The target is a DUF4303 domain-containing protein from Thermoactinomycetaceae.

Target sequence: MDEKMKLQIIEAINKNKDTVIDRFRFMFQYPFHPDATFILLEVDGYSGDFGISVTQMSGWGRQLNTNAHGEDDSDLAGFIFHIYDNIDQDESEIVEDDELVEEIDEFAKDYLVTFFKKCFDEAGGKQSKIPYYLFYPNSGDAYDLLNDKWTYPQ

The starting design is a 74-residue helical minibinder: MSERQLKFYEKKLDKEDVTARDLLFIMVVAKLQESPEGQELFEKVQEYIAENLTEDEIEKINKIFEKKIRRYRR

Here is the predicted structure of the unmutated complex.
């Protein structure tokens, strides 16, 4: 994968900056369940697309589904990123090349940490009372956006 | 895919800003779930596509969909 393609992937992610900042600002005002001790941003990726869910957690493996008012918390929503949008090569050709798909996915996953950290901080995340983790379930790695360190919650 | 993610994707179908690219992604994740909930979401996406996209758009989506599913079921 060449440097031009890396820049195209970065640009495809960066175009979401204002949306992600706005969503973090929404989360920082959200009435989380009183038992919530952290927020989980779980990354799910399929050949050029990343879906990222937002979940209240009372412990690793312990999901919460209602807010402080007893209401369904689905308004926390999530994110969908389309990282092939700016790549010059046709997607139908990219998805046939297993090595290229994996290389792109690995690069994008690394960059998402930087991207979400910048958005989190710009949105005022350092004032958060609880950590937010960017979690990669396949590797088991979680990046603590509040405390700026990798965690392995095994 | 978690129940949380399924809920998020179902809600996305009701948004005015949902794109053809979103639909392709949701269709892939719903299919790979291999559960009653995933099948229900997949059917909802198929209904949305049939009602809202042209035949040419549907053909393009299905071509890429099949390639992505084949990749994960090898």
């Amino acid at each position: 994968m060449d440097e031009k393609m890396k820049l195209q992937i970065i640009e495809a992610i960066n175009k979401n900056k204002d949306t992600v900042i706005d969503r973090f600002r929404f989360m920082f005002q959200y009435p989380f369940h009183p038992d919530a001790t952290f927020i989980l941003l779980e990354v799910d990726g399929y050949s050029g697309d990343f879906g990222i869910s937002v979940t209240q957690m009372s412990g690793w493996g312990r999901q919460l589904n209602t807010n402080a008012h007893g209401e369904d918390d689905s308004d926390l929503a999530g994110f969908i990123f389309h990282i092939y949008d700016n790549i010059d090569q046709d997607e139908s050709e990219i998805v046939e090349d297993d090595e290229l798909v994996e290389e792109i996915d690995e690069f994008a996953k690394d960059y998402l940490v930087t991207f979400f950290k910048k958005c989190f901080d710009e949105a005022g995340g350092k004032q958060s009372k609880i950590p937010y983790y960017l979690f990669y379930p396949n590797s088991g790695d979680a990046y603590d956006l509040l405390n700026d360190k990798w965690t392995y919650p095994q | 895919m978690s129940e949380r993610q399924l809920k998020f994707y179902e809600k996305k179908l009701d948004k005015e800003d949902v794109t053809a690219r979103d639909l392709l992604f949701i269709m892939v994740v719903a299919k790979l779930q291999e559960s009653p909930e995933g099948q229900e979401l997949f059917e909802k996406v198929q209904e949305y596509i049939a009602e809202n996209l042209t035949e040419d758009e549907i053909e393009k989506i299905n071509k890429i969909f099949e390639k992505k599913i084949r990749r994960y079921r090898r």

The site spans several target strands and the helices and loops beside them. The strands present Tyr46, Gly51, Ser53, Ile80 and His82, mostly to binder helices 1 and 2, while binder helix 4 lies along an acidic stretch of the target that includes Glu91, Glu96 and Asp98. All structures and binding outcomes here come from prediction rather than experiment. Each mutant changes the binder and is compared with the template, the best design so far.

## Mutant 1: Ile64→Arg and Arg74→Asn

Taken together, Ile64→Arg and Arg74→Asn are predicted to disfavor binding strongly. In helix 4, Arg64 forms a salt bridge with target Glu91, where isoleucine only packed. At the binder's C-terminus, Asn74 gives up the salt bridge to target Asp98 and finds no lasting partner. Binder Lys67 and Lys68 also lose some packing. The new charge pair apparently cannot cover these losses, and the template is unchanged.

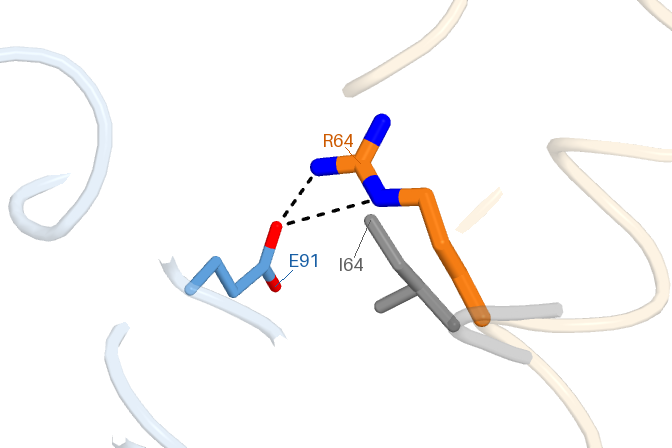
Ile64→Arg beside target Glu91, with the old side chain in gray, the new one in orange and the target in blue. Throughout, dashed lines are the polar contacts of just the one model drawn; the text follows the consensus of the predictions, so the two can differ.

## Mutant 2: Arg4→Trp and Phe8→Tyr

With Arg4→Trp and Phe8→Tyr, both in helix 1, predicted affinity decreases. Trp4 keeps a hydrogen bond to target Asn65 but loses arginine's bond to the Leu64 backbone and its salt bridge with Asp73. Tyr8 adds a hydrogen bond to the target's Gly78 backbone but no longer rests against Phe79 and Ile80. Either the lost charge or the lost packing could be responsible, and neither mutation is kept.

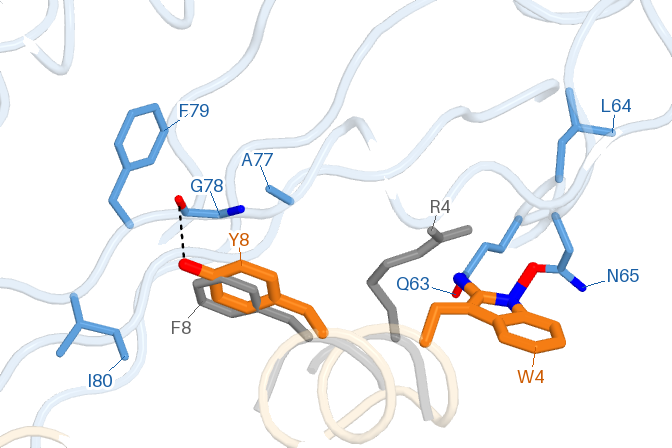
Arg4→Trp and Phe8→Tyr, with target Leu64, Asn65 and Ala77 through Ile80.

## Mutant 3: Lys68→Met

Lys68→Met in binder helix 4 weakens modelled binding. Lysine forms salt bridges with target Asp49 and Glu91 and a hydrogen bond to the Ser47 backbone. Methionine preserves the packing against target Ser47 and Val95 and adds Tyr46, but makes none of those polar links. Binder Arg71 and Tyr72 also lose hydrogen bonds to target Ser47. This acidic spot seems to need the charged tip, so Lys68 stays.

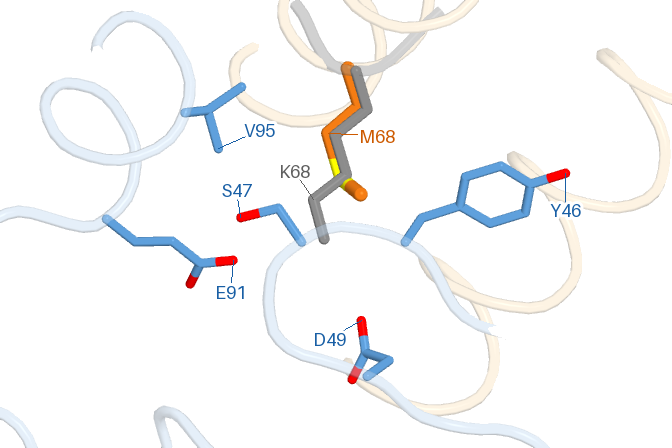
Lys68→Met among target Tyr46, Ser47, Asp49, Glu91 and Val95.

## Mutant 4: Tyr9→Arg and Arg71→Ala

Under Tyr9→Arg and Arg71→Ala, interaction with the target is expected to be strongly disfavored. In the template, Tyr9 of helix 1 lies against target Ile80, and Arg71 of helix 4 reaches target Ser47, Asp98 and Val101. The mutant cannot be placed reliably, so its contacts are unknown. A charge beside isoleucine and the removal of a salt bridge are both plausible costs. Both mutations are dropped.

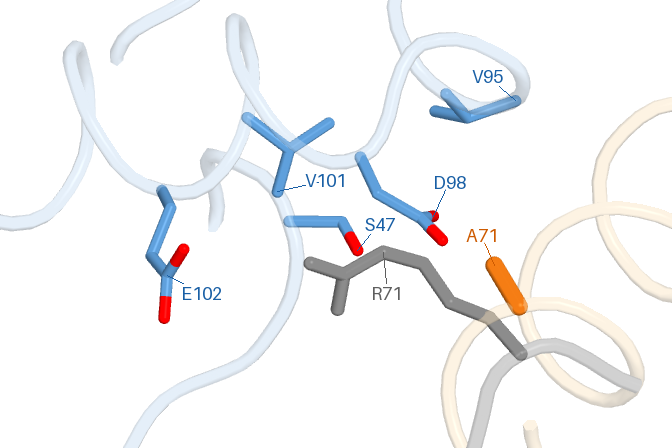
Arg71→Ala, with target Ser47, Asp98 and Val101.

## Mutant 5: Arg21→His and Asp22→Phe

As a pair, Arg21→His and Asp22→Phe are predicted to disfavor binding heavily. These helix 2 positions both meet target His82 in the template, Arg21 by packing and Asp22 by a hydrogen bond, and Arg21 also pairs with target Asp49 and Glu91. No dependable binding arrangement emerges for the mutant. The rings may fit this polar patch poorly, but their effects cannot be separated, and the template stands.

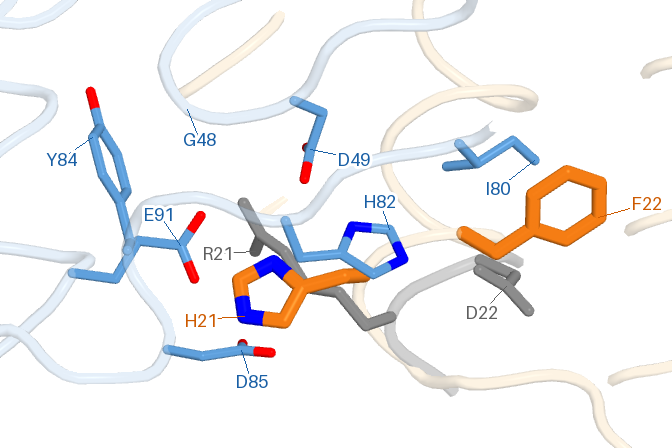
Arg21→His and Asp22→Phe laid onto the template's pose, near target Asp49, His82 and Glu91.

## Mutant 6: Phe8→Leu and Lys67→Asn

With Phe8→Leu and Lys67→Asn, computed affinity falls sharply. The template's Phe8 covers target Ala77 through Ile80, while Lys67 in helix 4 touches target Ser92 and Val95 and forms a salt bridge with Glu96. The mutant's position on the target is too uncertain to assign contacts. Its smaller side chains may fall short of these partners, and neither is carried forward.

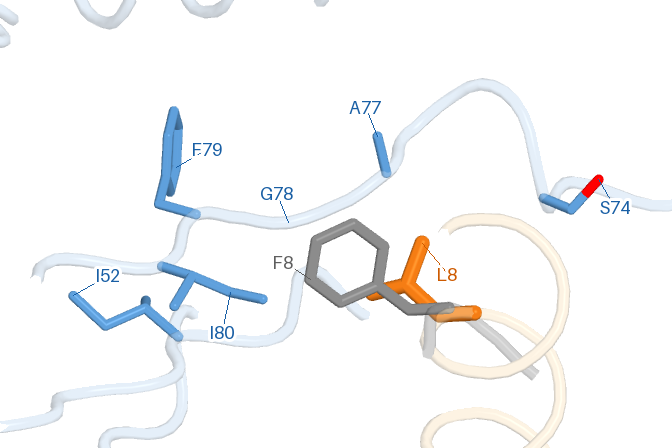
Phe8→Leu, with target Ala77, Gly78, Phe79 and Ile80.

## Mutant 7: Gln5→Leu and Tyr72→Glu

Gln5→Leu in helix 1 and Tyr72→Glu in helix 4 together strengthen predicted binding. Where glutamine touched only target Ser53, Leu5 spreads over Gly51, Ile52 and Ser53. Glu72 retains tyrosine's packing against target Tyr46 and its hydrogen bond to the Ser47 side chain, though not the one to the backbone. A nonpolar side chain on the strand is a plausible source of the gain, but neither mutation is tested alone. Both enter the template.

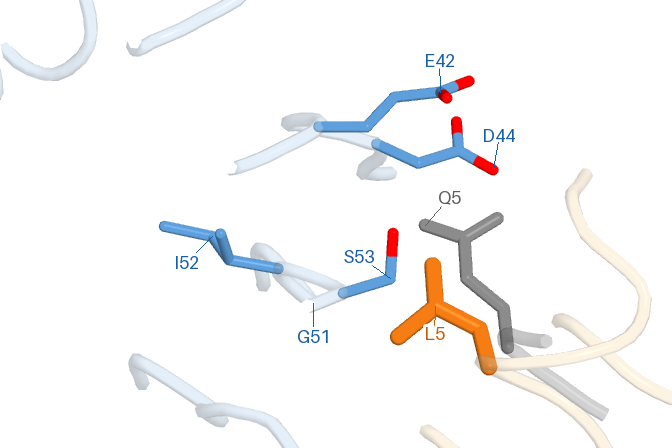
Gln5→Leu, with target Asp44, Gly51, Ile52 and Ser53.

## Mutant 8: Tyr9→Gln and Lys11→Phe

Under Tyr9→Gln and Lys11→Phe, the modelled interaction is strongly disfavored. Gln9 loses tyrosine's hold on target Ile80 and makes no consistent contact. Phe11 trades lysine's hydrogen bond and packing at target Ser74 for packing against Ala77. Binder Arg4 and Leu5 lose contacts too, which suggests that helix 1 sits less well overall. The template keeps Tyr9 and Lys11.

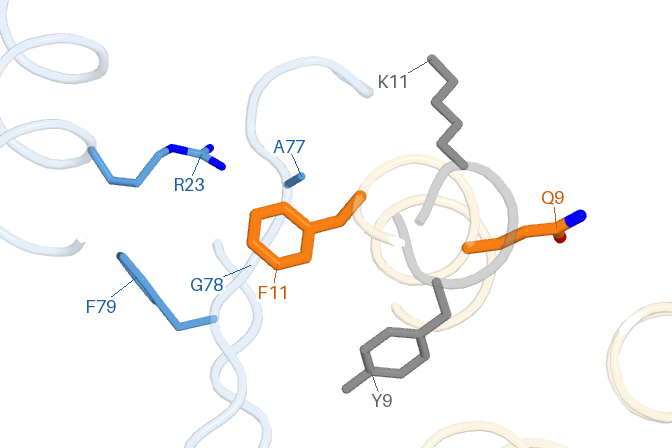
Tyr9→Gln and Lys11→Phe near target Ala77, Gly78 and Phe79, with the old binder laid onto the new pose.

## Mutant 9: Val29→Ala

Taken on its own, Val29→Ala is predicted to favor binding. This helix 2 position touches target Tyr46 both before and after the change. With alanine there, binder Val28 also reaches Tyr46, and binder Leu5 meets target Asp44. The smaller side chain may let the binder settle more closely around the tyrosine ring. Ala29 joins the template.

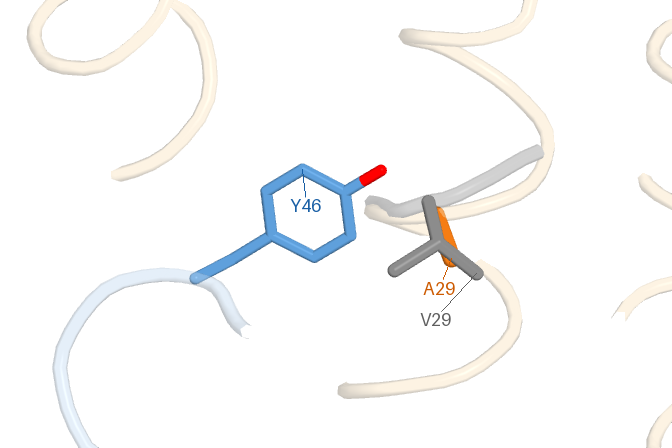
Val29→Ala beside target Tyr46.

## Mutant 10: Phe25→Leu

The Phe25→Leu mutant's predicted affinity increases. From helix 2, phenylalanine contacts target Tyr46, Asp49, Phe50, Gly51 and Ile80, whereas leucine keeps Asp49 and Phe50 and adds His82. Elsewhere, binder Lys12 gains packing against target Ile80, and binder Arg70 gains a salt bridge with target Glu96. Leucine touches less itself, so the benefit may come from better seating of the whole binder. It is carried forward.

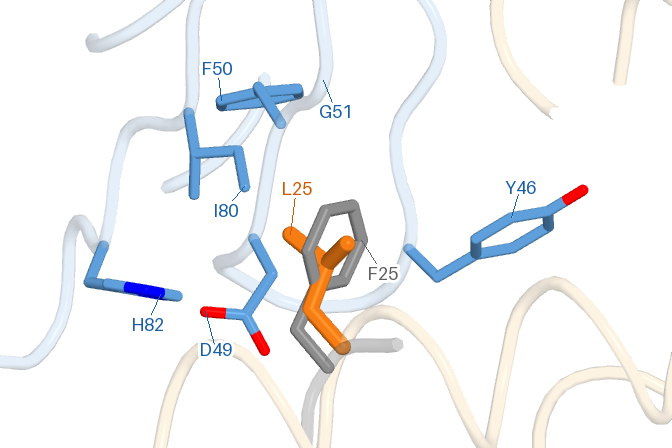
Phe25→Leu among target Tyr46, Asp49, Phe50, Gly51, Ile80 and His82.

## Mutant 11: Leu25→Tyr

Leu25→Tyr, at the same binder position, weakens computed binding. Tyrosine leaves target His82, reaches Gly51 and Ile80, and hydrogen bonds to the Gly51 backbone. However, binder Val28 comes off target Tyr46, and binder Lys11 stops packing against target Ser74. Since leucine outperforms both aromatic residues, a ring here probably makes its own contacts at the expense of the wider fit. Leu25 stays.

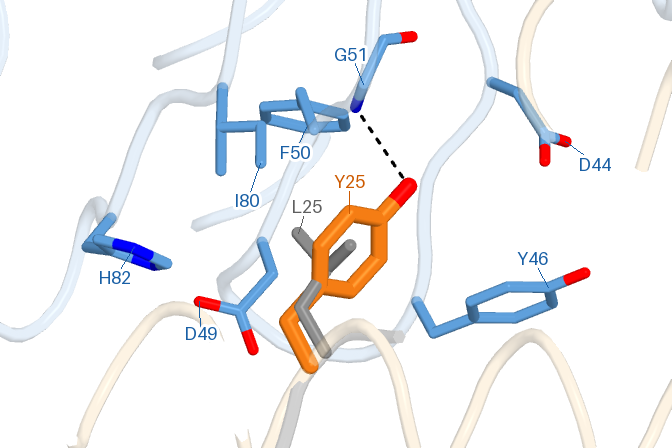
Leu25→Tyr, with target Asp49, Phe50, Gly51, Ile80 and His82.

## Mutant 12: Met1→Pro and Lys67→Leu

Under Met1→Pro and Lys67→Leu, interaction with the target is expected to be essentially unaffected. The N-terminal methionine only grazes target Asp44 and Tyr46, while proline rests against Tyr46. Leu67 still meets target Ser92 and Glu96 but loses the Val95 contact and the Glu96 salt bridge. Gains elsewhere, including a salt bridge from binder Lys11 to target Asp75, may compensate. The template is unchanged.

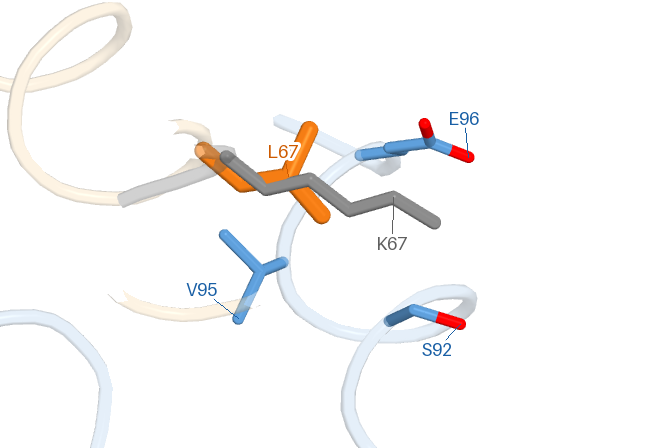
Lys67→Leu, with target Ser92, Val95 and Glu96.

## Mutant 13: Val28→Thr

By itself, Val28→Thr appears binding-neutral in the prediction. Threonine has nearly the shape of valine and packs against target Tyr46 from helix 2 as valine does. Its hydroxyl finds no hydrogen bond on the target, so shape seems to matter more than polarity here. The template retains Val28.

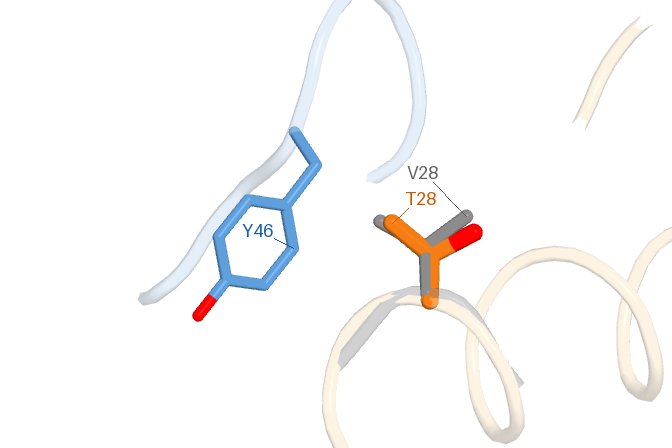
Val28→Thr beside target Tyr46.

## Mutant 14: Arg21→Ser

The Arg21→Ser mutant's modelled affinity is roughly maintained. In the current template, Arg21 lies against target His82 and forms its salt bridge with Asp85. Serine keeps the His82 contact and hydrogen bonds to Asp85, while the backbone of binder Asp22 gains a bond to target His82. A small polar residue seems sufficient, but brings no clear gain and is not adopted.

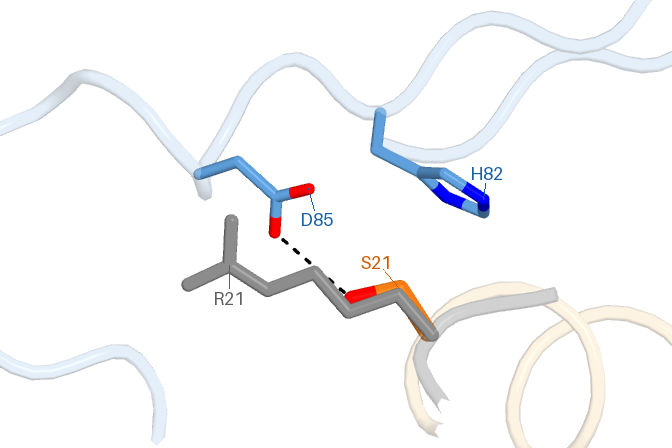
Arg21→Ser, with target His82 and Asp85.

## Mutant 15: Lys67→Leu

Lys67→Leu alone leaves predicted binding about as it is. Leucine again packs against target Ser92 and Glu96, and the salt bridges from binder positions 67 and 70 to Glu96 disappear. Binder Ile64 picks up target Ser92, and binder Leu25 picks up target Ile80. Packing apparently substitutes for charge pairing here, in contrast to binder position 68. The template keeps Lys67.

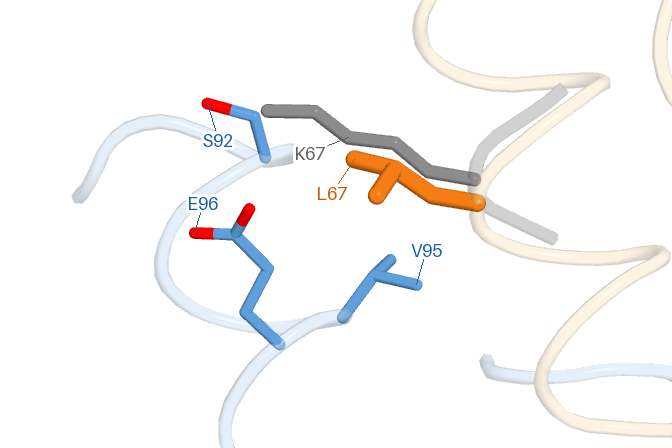
Lys67→Leu next to target Ser92, Val95 and Glu96.

## Mutant 16: Arg21→Ser and Lys67→Leu

With Arg21→Ser and Lys67→Leu combined, the computed interaction is largely unaffected. Ser21 touches target His82, this time without a bond to Asp85, and Leu67 packs as before. The salt bridges to target Asp85 and Glu96 are now absent together, which suggests that they contribute little. Neither mutation is kept.

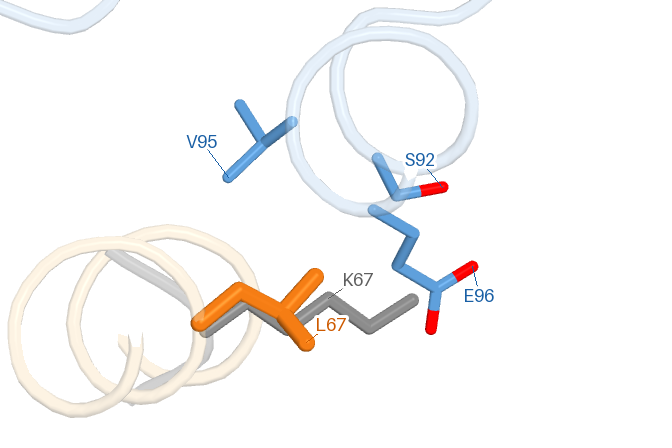
Lys67→Leu in the double mutant, with target Ser92, Val95 and Glu96.

## Mutant 17: Met1→Pro

Taken on its own, Met1→Pro is predicted to be binding-neutral. Like methionine, proline only brushes target Asp44 and Tyr46. Binder Leu5, Lys11 and Leu25 gain contacts with target Ile52, Asp75 and Ile80, respectively, but these bring no evident benefit. The N-terminus seems peripheral, and Met1 stays.

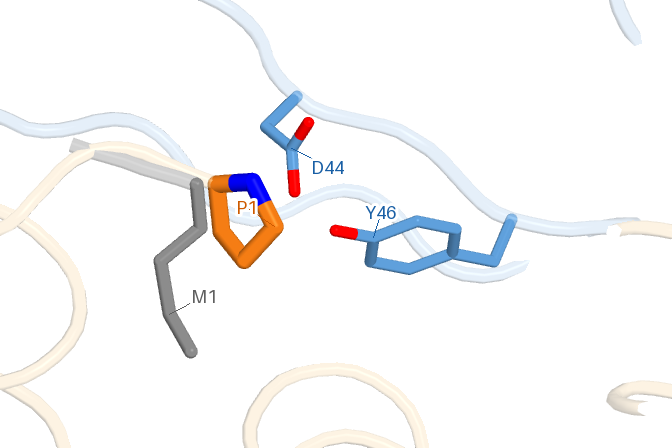
Met1→Pro near target Asp44 and Tyr46.

## The final design and what the target favors

The best design is mutant 10, which carries Gln5→Leu, Phe25→Leu, Val29→Ala and Tyr72→Glu. It is predicted to bind far better than the starting design, with a confidently modelled interface.

Final sequence: MSERLLKFYEKKLDKEDVTARDLLLIMVAAKLQESPEGQELFEKVQEYIAENLTEDEIEKINKIFEKKIRRERR

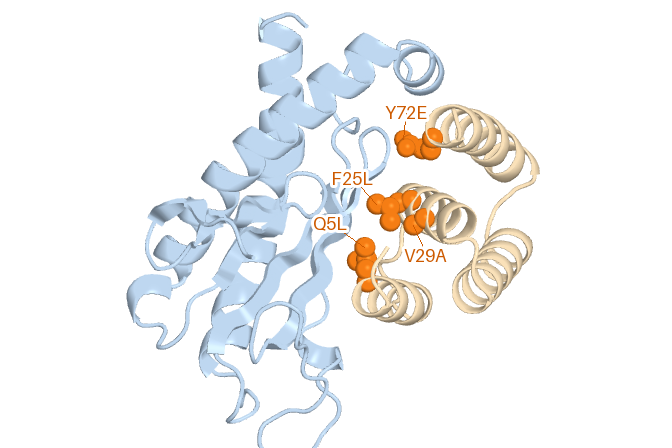
The final complex, with the target in pale blue, the binder in pale orange and the side chains that differ from the start as orange spheres.

Against the target's strands, the predictions favor nonpolar side chains of modest size. The clearest evidence is in binder helix 2, where leucine at 25 does better than phenylalanine or tyrosine, and alanine at 29 does better than valine. Extra bulk at these positions is best avoided even when it adds contacts. In helix 1, the favored design has Leu5 over target Gly51 and Ser53, Phe8 and Tyr9 against target Ile80, and Arg4 paired with target Asp73. Every mutant that replaces Arg4, Phe8 or Tyr9 fares worse, though each also carries a second mutation.

On the acidic side, the predictions favor a positive charge at binder position 68, between target Asp49 and Glu91, where nonpolar methionine is a poorer substitute. Binder Lys11, Asp22, Ile64, Arg71 and Arg74 are also prudent to keep, on the weaker evidence of double mutants. Not every salt bridge matters equally, since the binder tolerates serine at 21 and leucine at 67. These positions, along with 1 and 28, offer room for change at little predicted cost.